# Side-chain swaps in an antibody Fv against UPF0235 protein E6H02_09830

The target was UPF0235 protein E6H02_09830 from the Terrabacteria group, possibly a single domain of it. Its site spanned a helical face, neighboring strands and loops, mixing nonpolar patches with charged side chains.

Target sequence: MKLLTGRMRVSVHVTPRARRAGIDRVEHNRFRVAVTAPPREGLANKAVVELLAEYFHVPRSRVRIIRGQAGRRKIVEISE

Starting Fv: VH: QVQLQQSGAEVMKPGASVKISCKGTGYFSLFLPMEWVKQRPGHGLERIGEILLAFGRTNYNEKFRGKATFTADKSSKTAYMQLSSLTSEDSAVYYCARNGLGLIALGYWGQGTSVTVSS VL: DVLMTQTPLSLPVSLGDQASISCRSSQSLLGFFGKDLLEWYLQKPGQSPKLLIYKASNRASGVPDRFSGSGSGTDFTLKISRVEAEDLGVYYCFQSKTDPSTFGGGTKLEIK

This is the structural model for those sequences.
């Protein structure tokens, strides 16, 4: 995956408390993300950010949830 | 770009304990488990268990219960495995391997650590 | 424990031949997100194992397209369309669906 314009937005469906963590790309800009973290105190969100940072090969500071912080469906921005 | 670097070879006496390390570098997430794998000379691969560095949560193959103990240091992104009460059956190469993101169990492998138990 | 049975144990080939390795599991590996949690690894002489195939049929980054994985449920196959010298080593299948995760016994690919 490469950033085309230095910034991209993806939709993410999150499964917290999964037996295994992982990322599955469903479409170009749409992902399913499983995390082992519980859906509380931002733990699931932190895991999502870290997994996507590794996926896109960017520092975690370049990955930001811009919508859906409290929900399972999120919009996440990745910047250069 | 995840890379795993293991500690060096160990020569040990029977009955001793040994602790080997596996350090993650690159864009290394703490939220994917680190696995440990044993390979005795002339044998195949055998999974020992895993540790999730973010929480210190461990899961062991029951065969290795009491033999292997996993710990981690989150700040240095390092996993450790201690083998206790060493016997000749513990002489092997030990690998760490980190889960990969695409539902991959053993996506990234360390170079292996040889442990030799001799009298 | 899920038993992973590989055949053959040893597979002598000539360079350029097609090679085929079978892996059968004692239980279905269909799991997370509806994907078979079956992987193939190659351990070249003197090296760490390396991932070739994940989710039964997906090639890992950098793996040549002469490697292909197929199968589902309990019956899986790894094929190499034209064996090259760098393909020599021991091939392992691995399941991560059911704890404890288990390897197959290995298949040694060697030149006749």
């Amino acid at each position: 995956m490469k950033l085309l314009t230095g910034r991209m937005r993806v939709s993410v469906h999150v499964t917290p408390r999964a037996r295994r963590a992982g990322i599955d790309r469903v479409e170009h800009n749409r992902f399913r993300v499983a995390v082992t973290a519980p859906p509380r105190e931002g733990l699931a969100n932190k895991a999502v950010v870290e997994l996507l940072a590794e996926y896109f090969h960017v520092p975690r500071s370049r990955v930001r949830i811009i919508r859906g912080q409290a929900g399972r469906r999120k919009i996440v921005e990745i910047s250069e | 770009q995840v890379q795993l670097q293991q500690s060096g070879a160990e020569v040990m006496k029977p009955g001793a304990s040994v602790k080997i390390s596996c350090k993650g570098t690159g864009y290394f997430s703490l939220f994917l488990p680190m696995e440990w794998v044993k390979q005795r000379p002339g044998h195949g691969l055998e999974r020992i268990g895993e540790i999730l560095l973010a929480f210190g949560r461990t899961n062991y193959n029951e065969k290795f219960r009491g033999k292997a103990t996993f710990t981690a240091d989150k700040s240095s992104k390092t996993a450790y495995m201690q083998l206790s009460s060493l016997t000749s059956e513990d002489s092997a190469v030990y690998y760490c391997a980190r889960n990969g993101l695409g539902l991959i169990a053993l996506g990234y492998w360390g170079q292996g650590t040889s442990v030799t138990v001799s009298s | 424990d899920v038993l992973m049975t590989q055949t053959p144990l040893s597979l002598p080939v000539s360079l350029g031949d097609q090679a085929s390795i079978s892996c059968r599991s004692s239980q279905s590996l269909l799991g997370f997100f509806g994907k078979d949690l079956l992987e193939w690894y190659l351990q070249k002489p003197g090296q760490s194992p390396k991932l070739l195939i994940y989710k039964a049929s997906n090639r890992a980054s950098g793996v040549p397209d002469r490697f292909s994985g197929s199968g589902s449920g309990t019956d899986f196959t790894l094929k190499i369309s034209r064996v090259e010298a760098e393909d020599l080593g021991v091939y392992y299948c691995f399941q991560s669906k059911t704890d404890p995760s288990t390897f197959g016994g290995g298949t040694k690919l060697e030149i006749k």

All structures and outcomes described here were predicted by a model, and none was measured experimentally. Numbering is sequential along each chain; binder residues carry VH or VL, and unprefixed residues belong to the target. Each mutant was built from and compared with the best design so far, called the working design.

## VH Y27L + VH F55Y

According to the structural model, VH Y27L + VH F55Y left binding about the same. In CDR-H1, the leucine kept the tyrosine's contacts with H57 and V58 but not P59. In CDR-H2, the new tyrosine lay against A37, as phenylalanine had. Neither swap was kept.

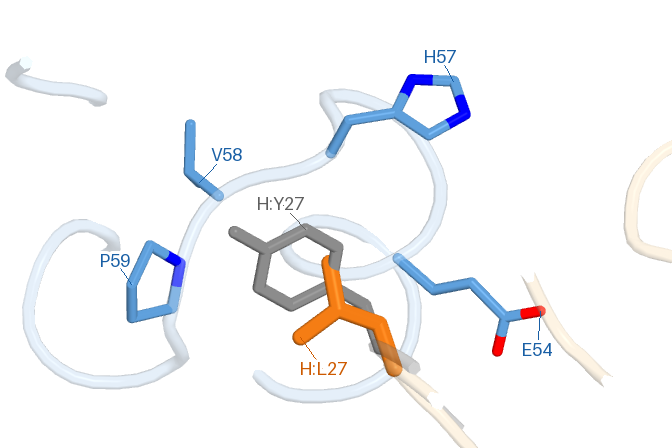
VH Y27L beside target E54, H57, V58 and P59, with the old side chain gray, the new one orange and target residues blue. Only one of the repeated predictions is pictured each time, with dashes for its possible hydrogen bonds; the text counts only contacts that most of the models share.

## VH L101V

With VH L101V, the Fv was predicted to bind far more tightly. This CDR-H3 residue kept its backbone hydrogen bond with I23 and its packing against I23, L51, E54 and Y55. Elsewhere, VH L103 gained contact with D24, and VL F33 a backbone hydrogen bond to R32. The shorter valine may have let the loops settle better against the target. This mutant became the working design.

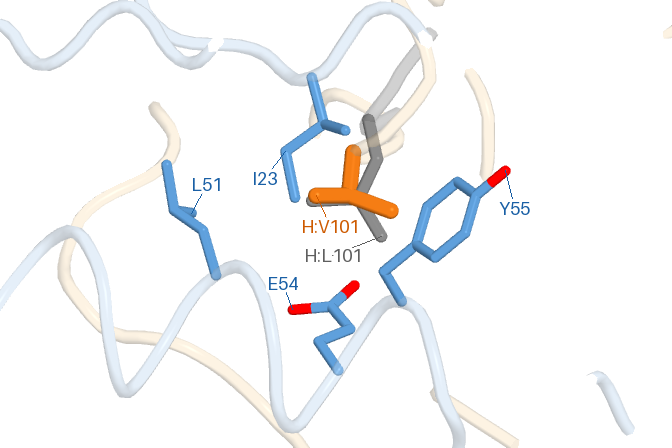
VH L101V with target I23, L51, E54 and Y55.

## VH G102R + VH I104M

On swapping in VH G102R + VH I104M, predicted binding fell sharply. The original CDR-H3 residues had only grazed I23 and R20, respectively, and the mutant could not be placed reliably. Replacing glycine with bulky arginine may have crowded or strained the loop.

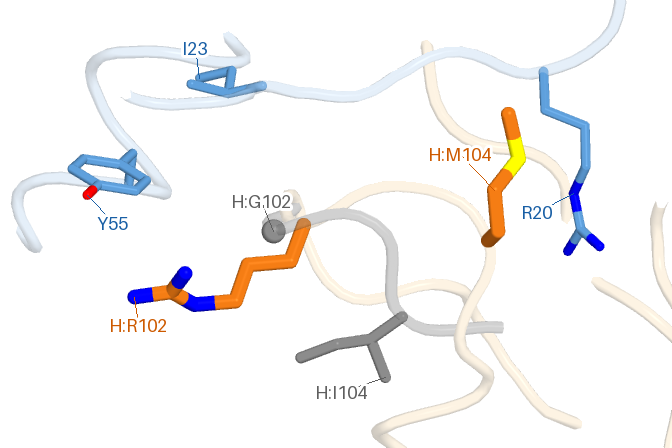
VH G102R + VH I104M with target R20, I23 and Y55.

## VH N99D + VH G102R

The VH N99D + VH G102R mutant was a much weaker binder in the model. VH N99, in CDR-H3, had lain at the edge of R20, and VH G102 at the edge of I23. No dependable pose emerged. The recurrence of VH G102R cast suspicion on it, although it was not tested alone.

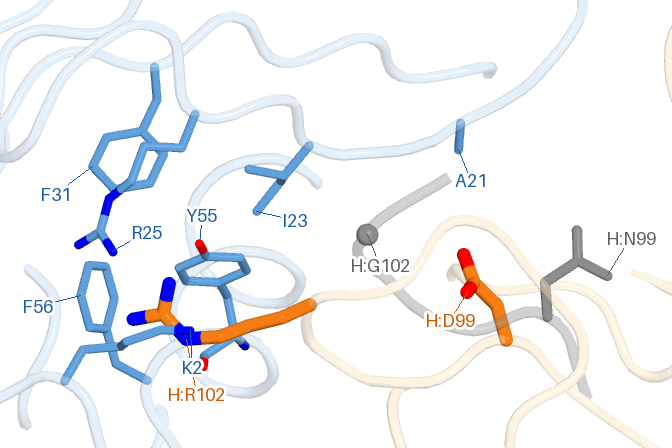
VH N99D + VH G102R laid onto the earlier design's pose, near target A21, I23, R25 and Y55.

## VH I104M

The model indicated that VH I104M alone decreased binding. Isoleucine had brushed R20, whereas methionine held no lasting target contact, and VH V2 newly met E54. These small changes did not clearly explain the loss; the branched isoleucine may have supported the loop's shape better.

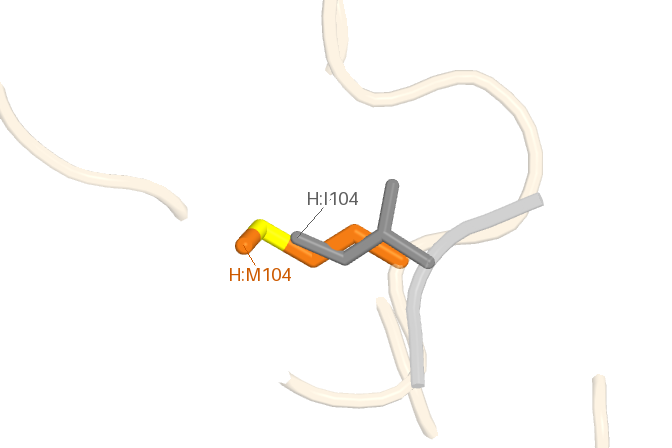
VH I104M, with no target residue near enough to be drawn.

## VH L103V

With VH L103V, the Fv was predicted to bind far more loosely. The CDR-H3 leucine had rested against G22 and D24, and the mutant had no trustworthy pose. Valine was perhaps too short to reach the surface exposed at G22, which has no side chain.

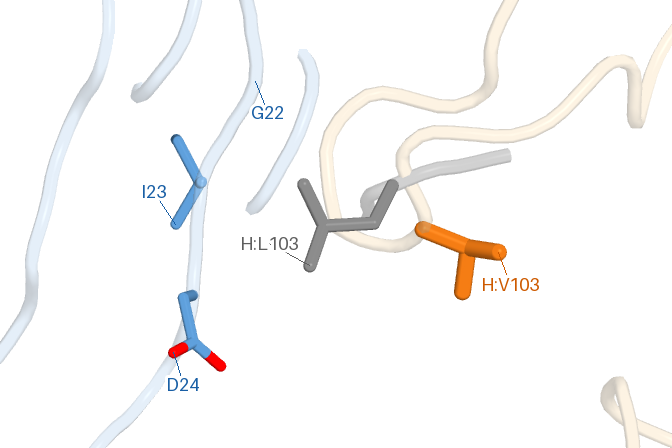
VH L103V with target G22, I23 and D24.

## VH N99D + VH I104M

Computed binding dropped steeply with VH N99D + VH I104M. Both original residues had skimmed R20, and the mutant's placement was too uncertain to assign contacts. The loss exceeded that of VH I104M alone, suggesting that aspartate was unhelpful alongside the methionine.

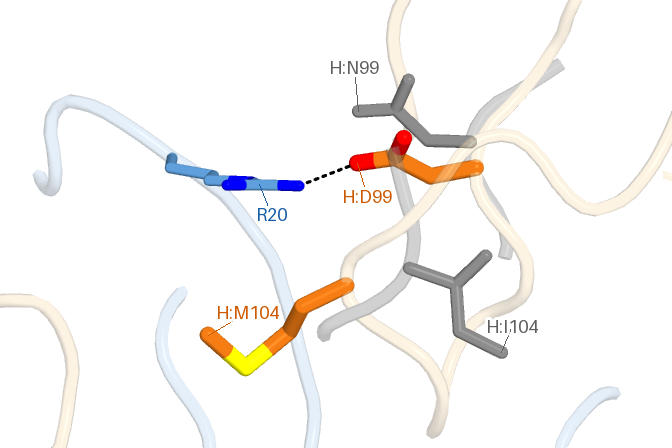
VH N99D + VH I104M with target R20.

## VH Y27Q + VH S29N

The VH Y27Q + VH S29N mutant was predicted to be neither appreciably stronger nor weaker. Glutamine traded the tyrosine's packing against H57, V58 and P59 for a hydrogen bond to the V58 backbone. Where serine had made a backbone hydrogen bond to E54, asparagine bonded to E54 and the E50 backbone and lay against E50. Polar contacts apparently offset the lost packing, and the working design was unchanged.

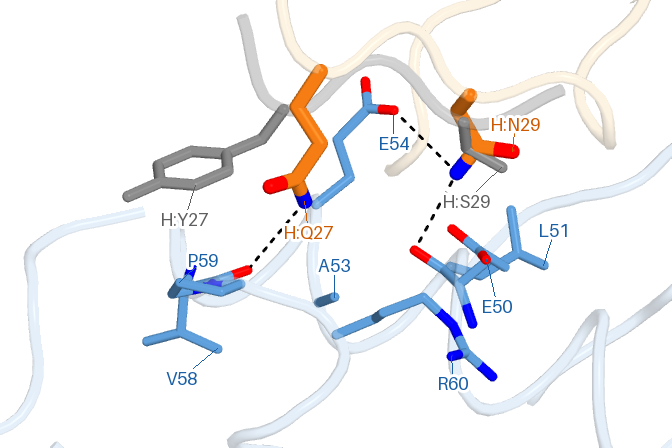
VH Y27Q + VH S29N with target E50, E54, V58 and P59.

## VH L32R + VH R57K

According to the model, VH L32R + VH R57K greatly decreased binding. VH L32 in CDR-H1 had covered A21 and L51, while VH R57 in CDR-H2 had hydrogen-bonded to T36. The mutant yielded no reliable complex. Burying a charge against nonpolar residues was a plausible cause, but the swaps were not separated.

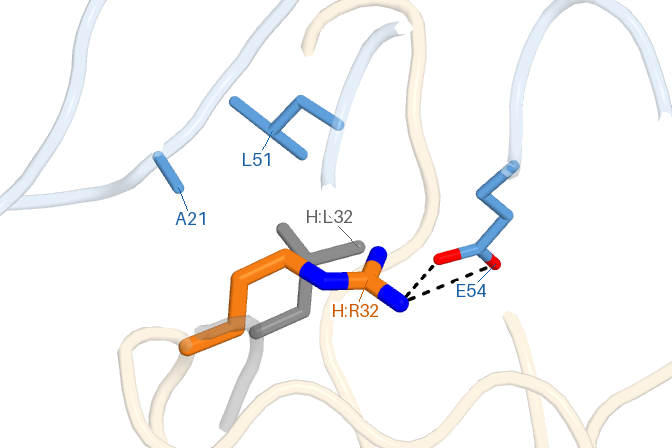
VH L32R with target A21, L51 and E54.

## VH F55L + VH N99D

With VH F55L + VH N99D, the Fv was predicted to bind more tightly. Leucine kept the phenylalanine's contact with A37 and exchanged P38 for L43. Aspartate turned a marginal contact with R20 into a salt bridge. VH S29 and the VH L30 backbone gained hydrogen bonds to E50, while D24 lost its packing with VH L103 and its salt bridge with VL K55.

Charge pairing with R20 probably contributed, though the earlier mutants containing VH N99D showed that it could not ensure a gain. Both swaps entered the working design.

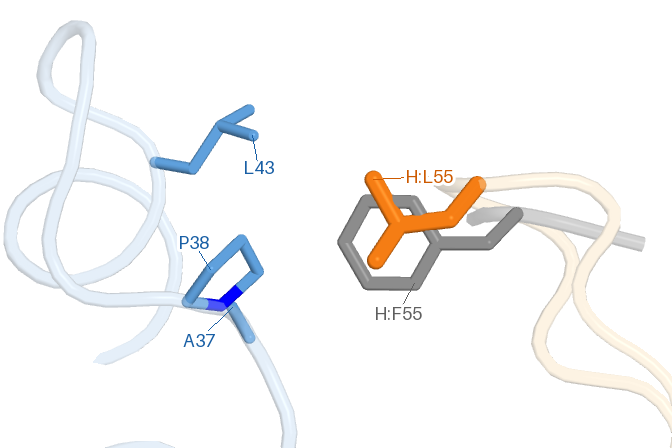
VH F55L with target A37, P38 and L43.

## VH D99T

With VH D99T, modelled binding went down sharply. The neutral threonine lost the R20 salt bridge and found no stable contact, and the return of the bridge between VL K55 and D24 did not compensate. This single swap supported the value of an acidic side chain facing R20, and aspartate stayed.

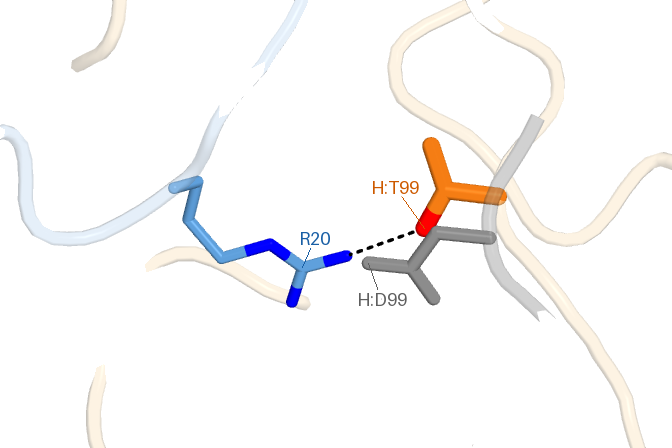
VH D99T with target R20.

## VH L52I + VL F32I

Built from the working design, VH L52I + VL F32I was the stronger predicted binder. In CDR-H2, isoleucine packed against T36, which leucine had scarcely reached. In CDR-L1, the phenylalanine's packing against A18 and A34 gave way to glancing contacts with T15, A18 and A34. VL F33 gained contact with A34 and VL K97 a backbone hydrogen bond to R19, while VH R57 lost its bond to T36.

A closer fit at T36, or more room for VL F33, could have accounted for the gain. Both swaps were carried forward.

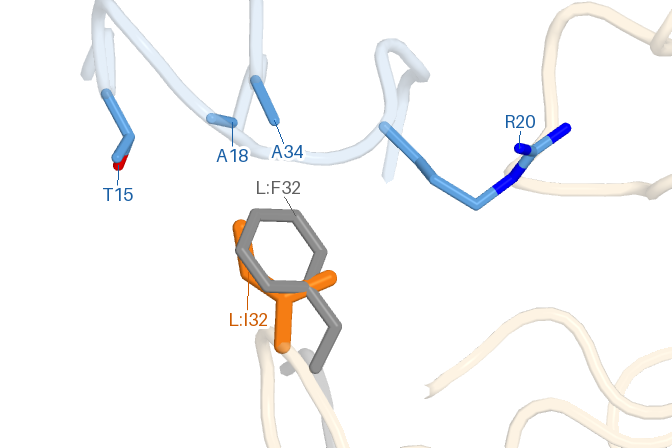
VL F32I with target T15, A18, R20 and A34.

## VH L103A + VL K97L

In the model, VH L103A + VL K97L decreased binding substantially. Alanine only skimmed A21, G22 and I23, where leucine had packed against G22. The CDR-L3 swap preserved the backbone bond to R19, but VL F33 lost contact with A34. Together with VH L103V, this suggested a need for leucine's reach, although a cost from VL K97L remained possible.

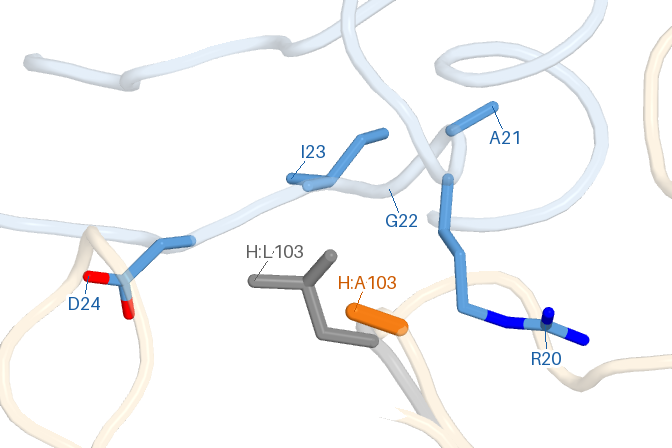
VH L103A with target A21, G22, I23 and D24.

## VH I104M + VL G34D

Carrying VH I104M + VL G34D, the Fv was expected to bind much more loosely. Neither original residue had a persistent target contact. Methionine now made a backbone hydrogen bond to R20 and lay against R20 and G22, while the CDR-L1 aspartate remained unengaged. However, VH L103 lost G22, and VL K35 lost a salt bridge with D24. Methionine may have displaced the leucine, and the new acid may have diverted the adjacent lysine.

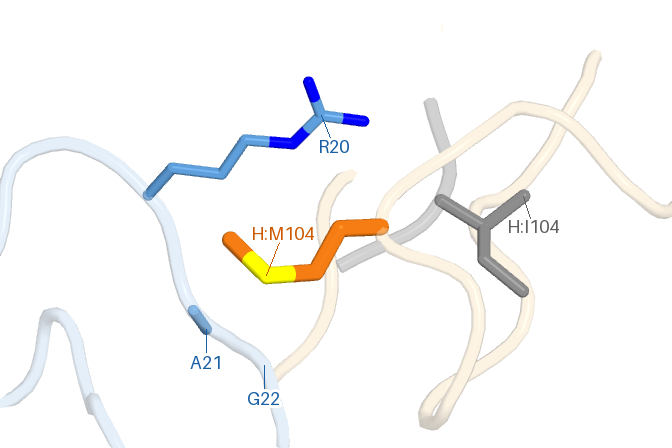
VH I104M with target R20, A21 and G22.

## VH Y27W + VH I52S

Predicted binding declined steeply with VH Y27W + VH I52S. Tyrosine had lain along H57, V58 and P59, and isoleucine against T36; the mutant could not be positioned with confidence. Since VH position 27 had accepted smaller residues in other pairs, either tryptophan's bulk or serine's lack of packing surface could have been responsible.

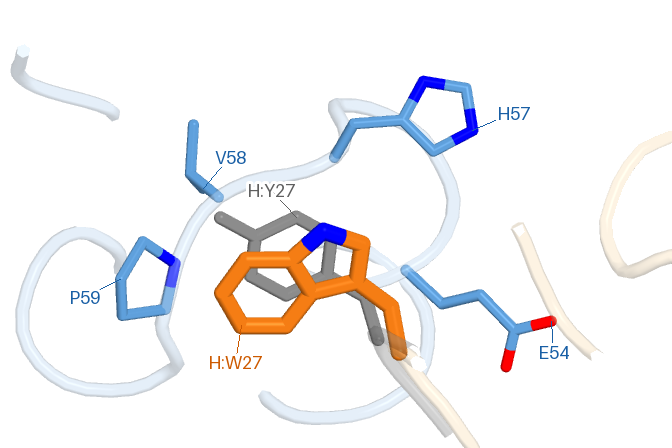
VH Y27W with target E54, H57, V58 and P59.

## VH L32H + VH A105L

The VH L32H + VH A105L mutant was computed to be a far weaker binder. Histidine kept contact with A21 but lost L51, while the new CDR-H3 leucine packed against R20, which alanine had only brushed. VH Y27 lost H57 and P59, and VH S29 its backbone bond to E54, despite new contacts elsewhere with T36 and V33. As with VH L32R, a more polar residue may have unsettled CDR-H1, though neither swap was isolated.

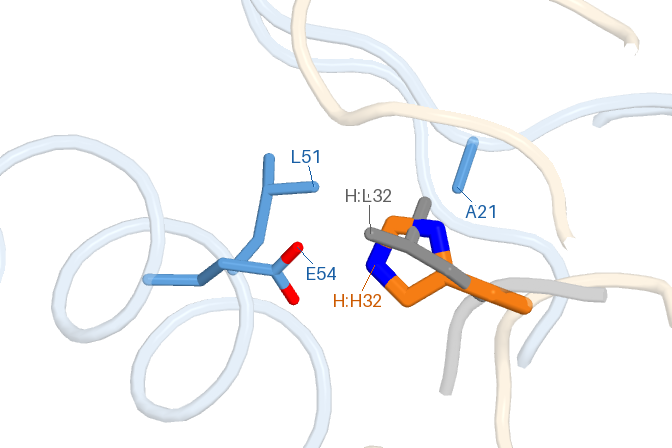
VH L32H with target A21, L51 and E54.

## VH F31K + VL I32V

According to the model, VH F31K + VL I32V greatly decreased binding. VH F31 in CDR-H1 had covered K46, A47 and E50 on the helix, whereas VL I32 had only grazed T15, A18 and A34. No credible pose was obtained. Losing the ring and placing a positive charge near K46 seemed the likelier cause.

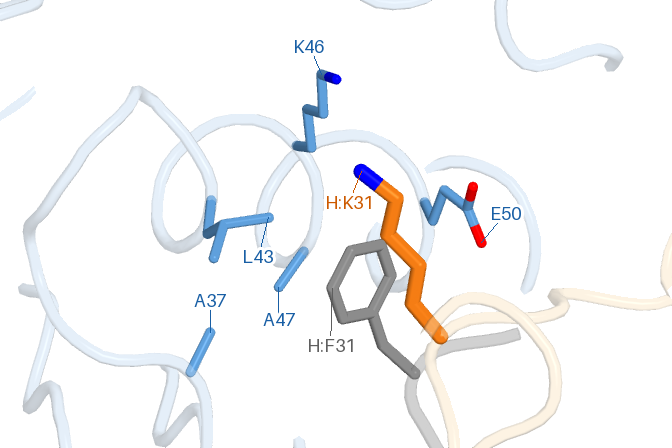
VH F31K laid onto the earlier design's pose, near target K46, A47 and E50.

## The final design and what the target favored

The best design combined VH L52I + VH F55L + VH N99D + VH L101V + VL F32I. It was predicted to bind far better than the starting Fv, with a confidently modelled interface.

Final Fv: VH: QVQLQQSGAEVMKPGASVKISCKGTGYFSLFLPMEWVKQRPGHGLERIGEIILALGRTNYNEKFRGKATFTADKSSKTAYMQLSSLTSEDSAVYYCARDGVGLIALGYWGQGTSVTVSS VL: DVLMTQTPLSLPVSLGDQASISCRSSQSLLGIFGKDLLEWYLQKPGQSPKLLIYKASNRASGVPDRFSGSGSGTDFTLKISRVEAEDLGVYYCFQSKTDPSTFGGGTKLEIK

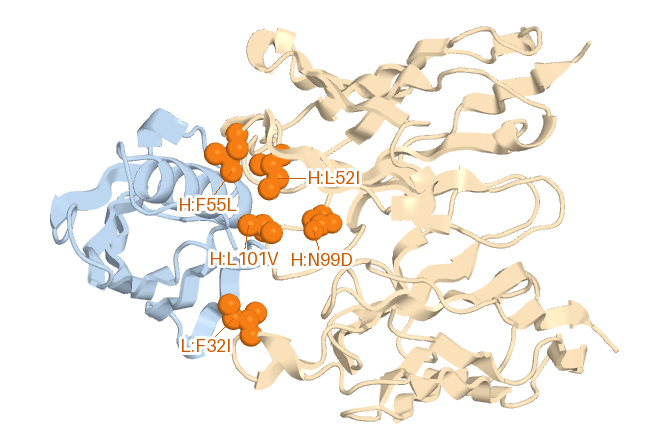
The final complex, with the target pale blue, the binder pale orange and side chains that differ from the start as orange spheres.

The predictions most clearly favored a particular CDR-H3: compact valine at VH 101 against I23, L51, E54 and Y55, leucine at VH 103 reaching G22, and aspartate at VH 99 pairing with R20. In the final model, VH E35 and VH E50 also bridged to R20. Further salt bridges joined VL D99 to R19, VH R98 to E54 and VL K35 to D24, although these were not probed directly.

Evidence from paired swaps favored nonpolar side chains along the helix, namely phenylalanine at VH 31 and leucine at VH 32. It also favored isoleucine at VH 52 against T36, with leucine at VH 55 and isoleucine at VL 32 accommodated in place of aromatic rings. VH 27 and VH 29 tolerated some variation.

The predictions disfavored shortening VH 103, removing the acid at VH 99 and placing methionine at VH 104. With less certain attribution, they also disfavored arginine at VH 102, basic or polar residues at VH 31 and VH 32, and tryptophan at VH 27 combined with serine at VH 52.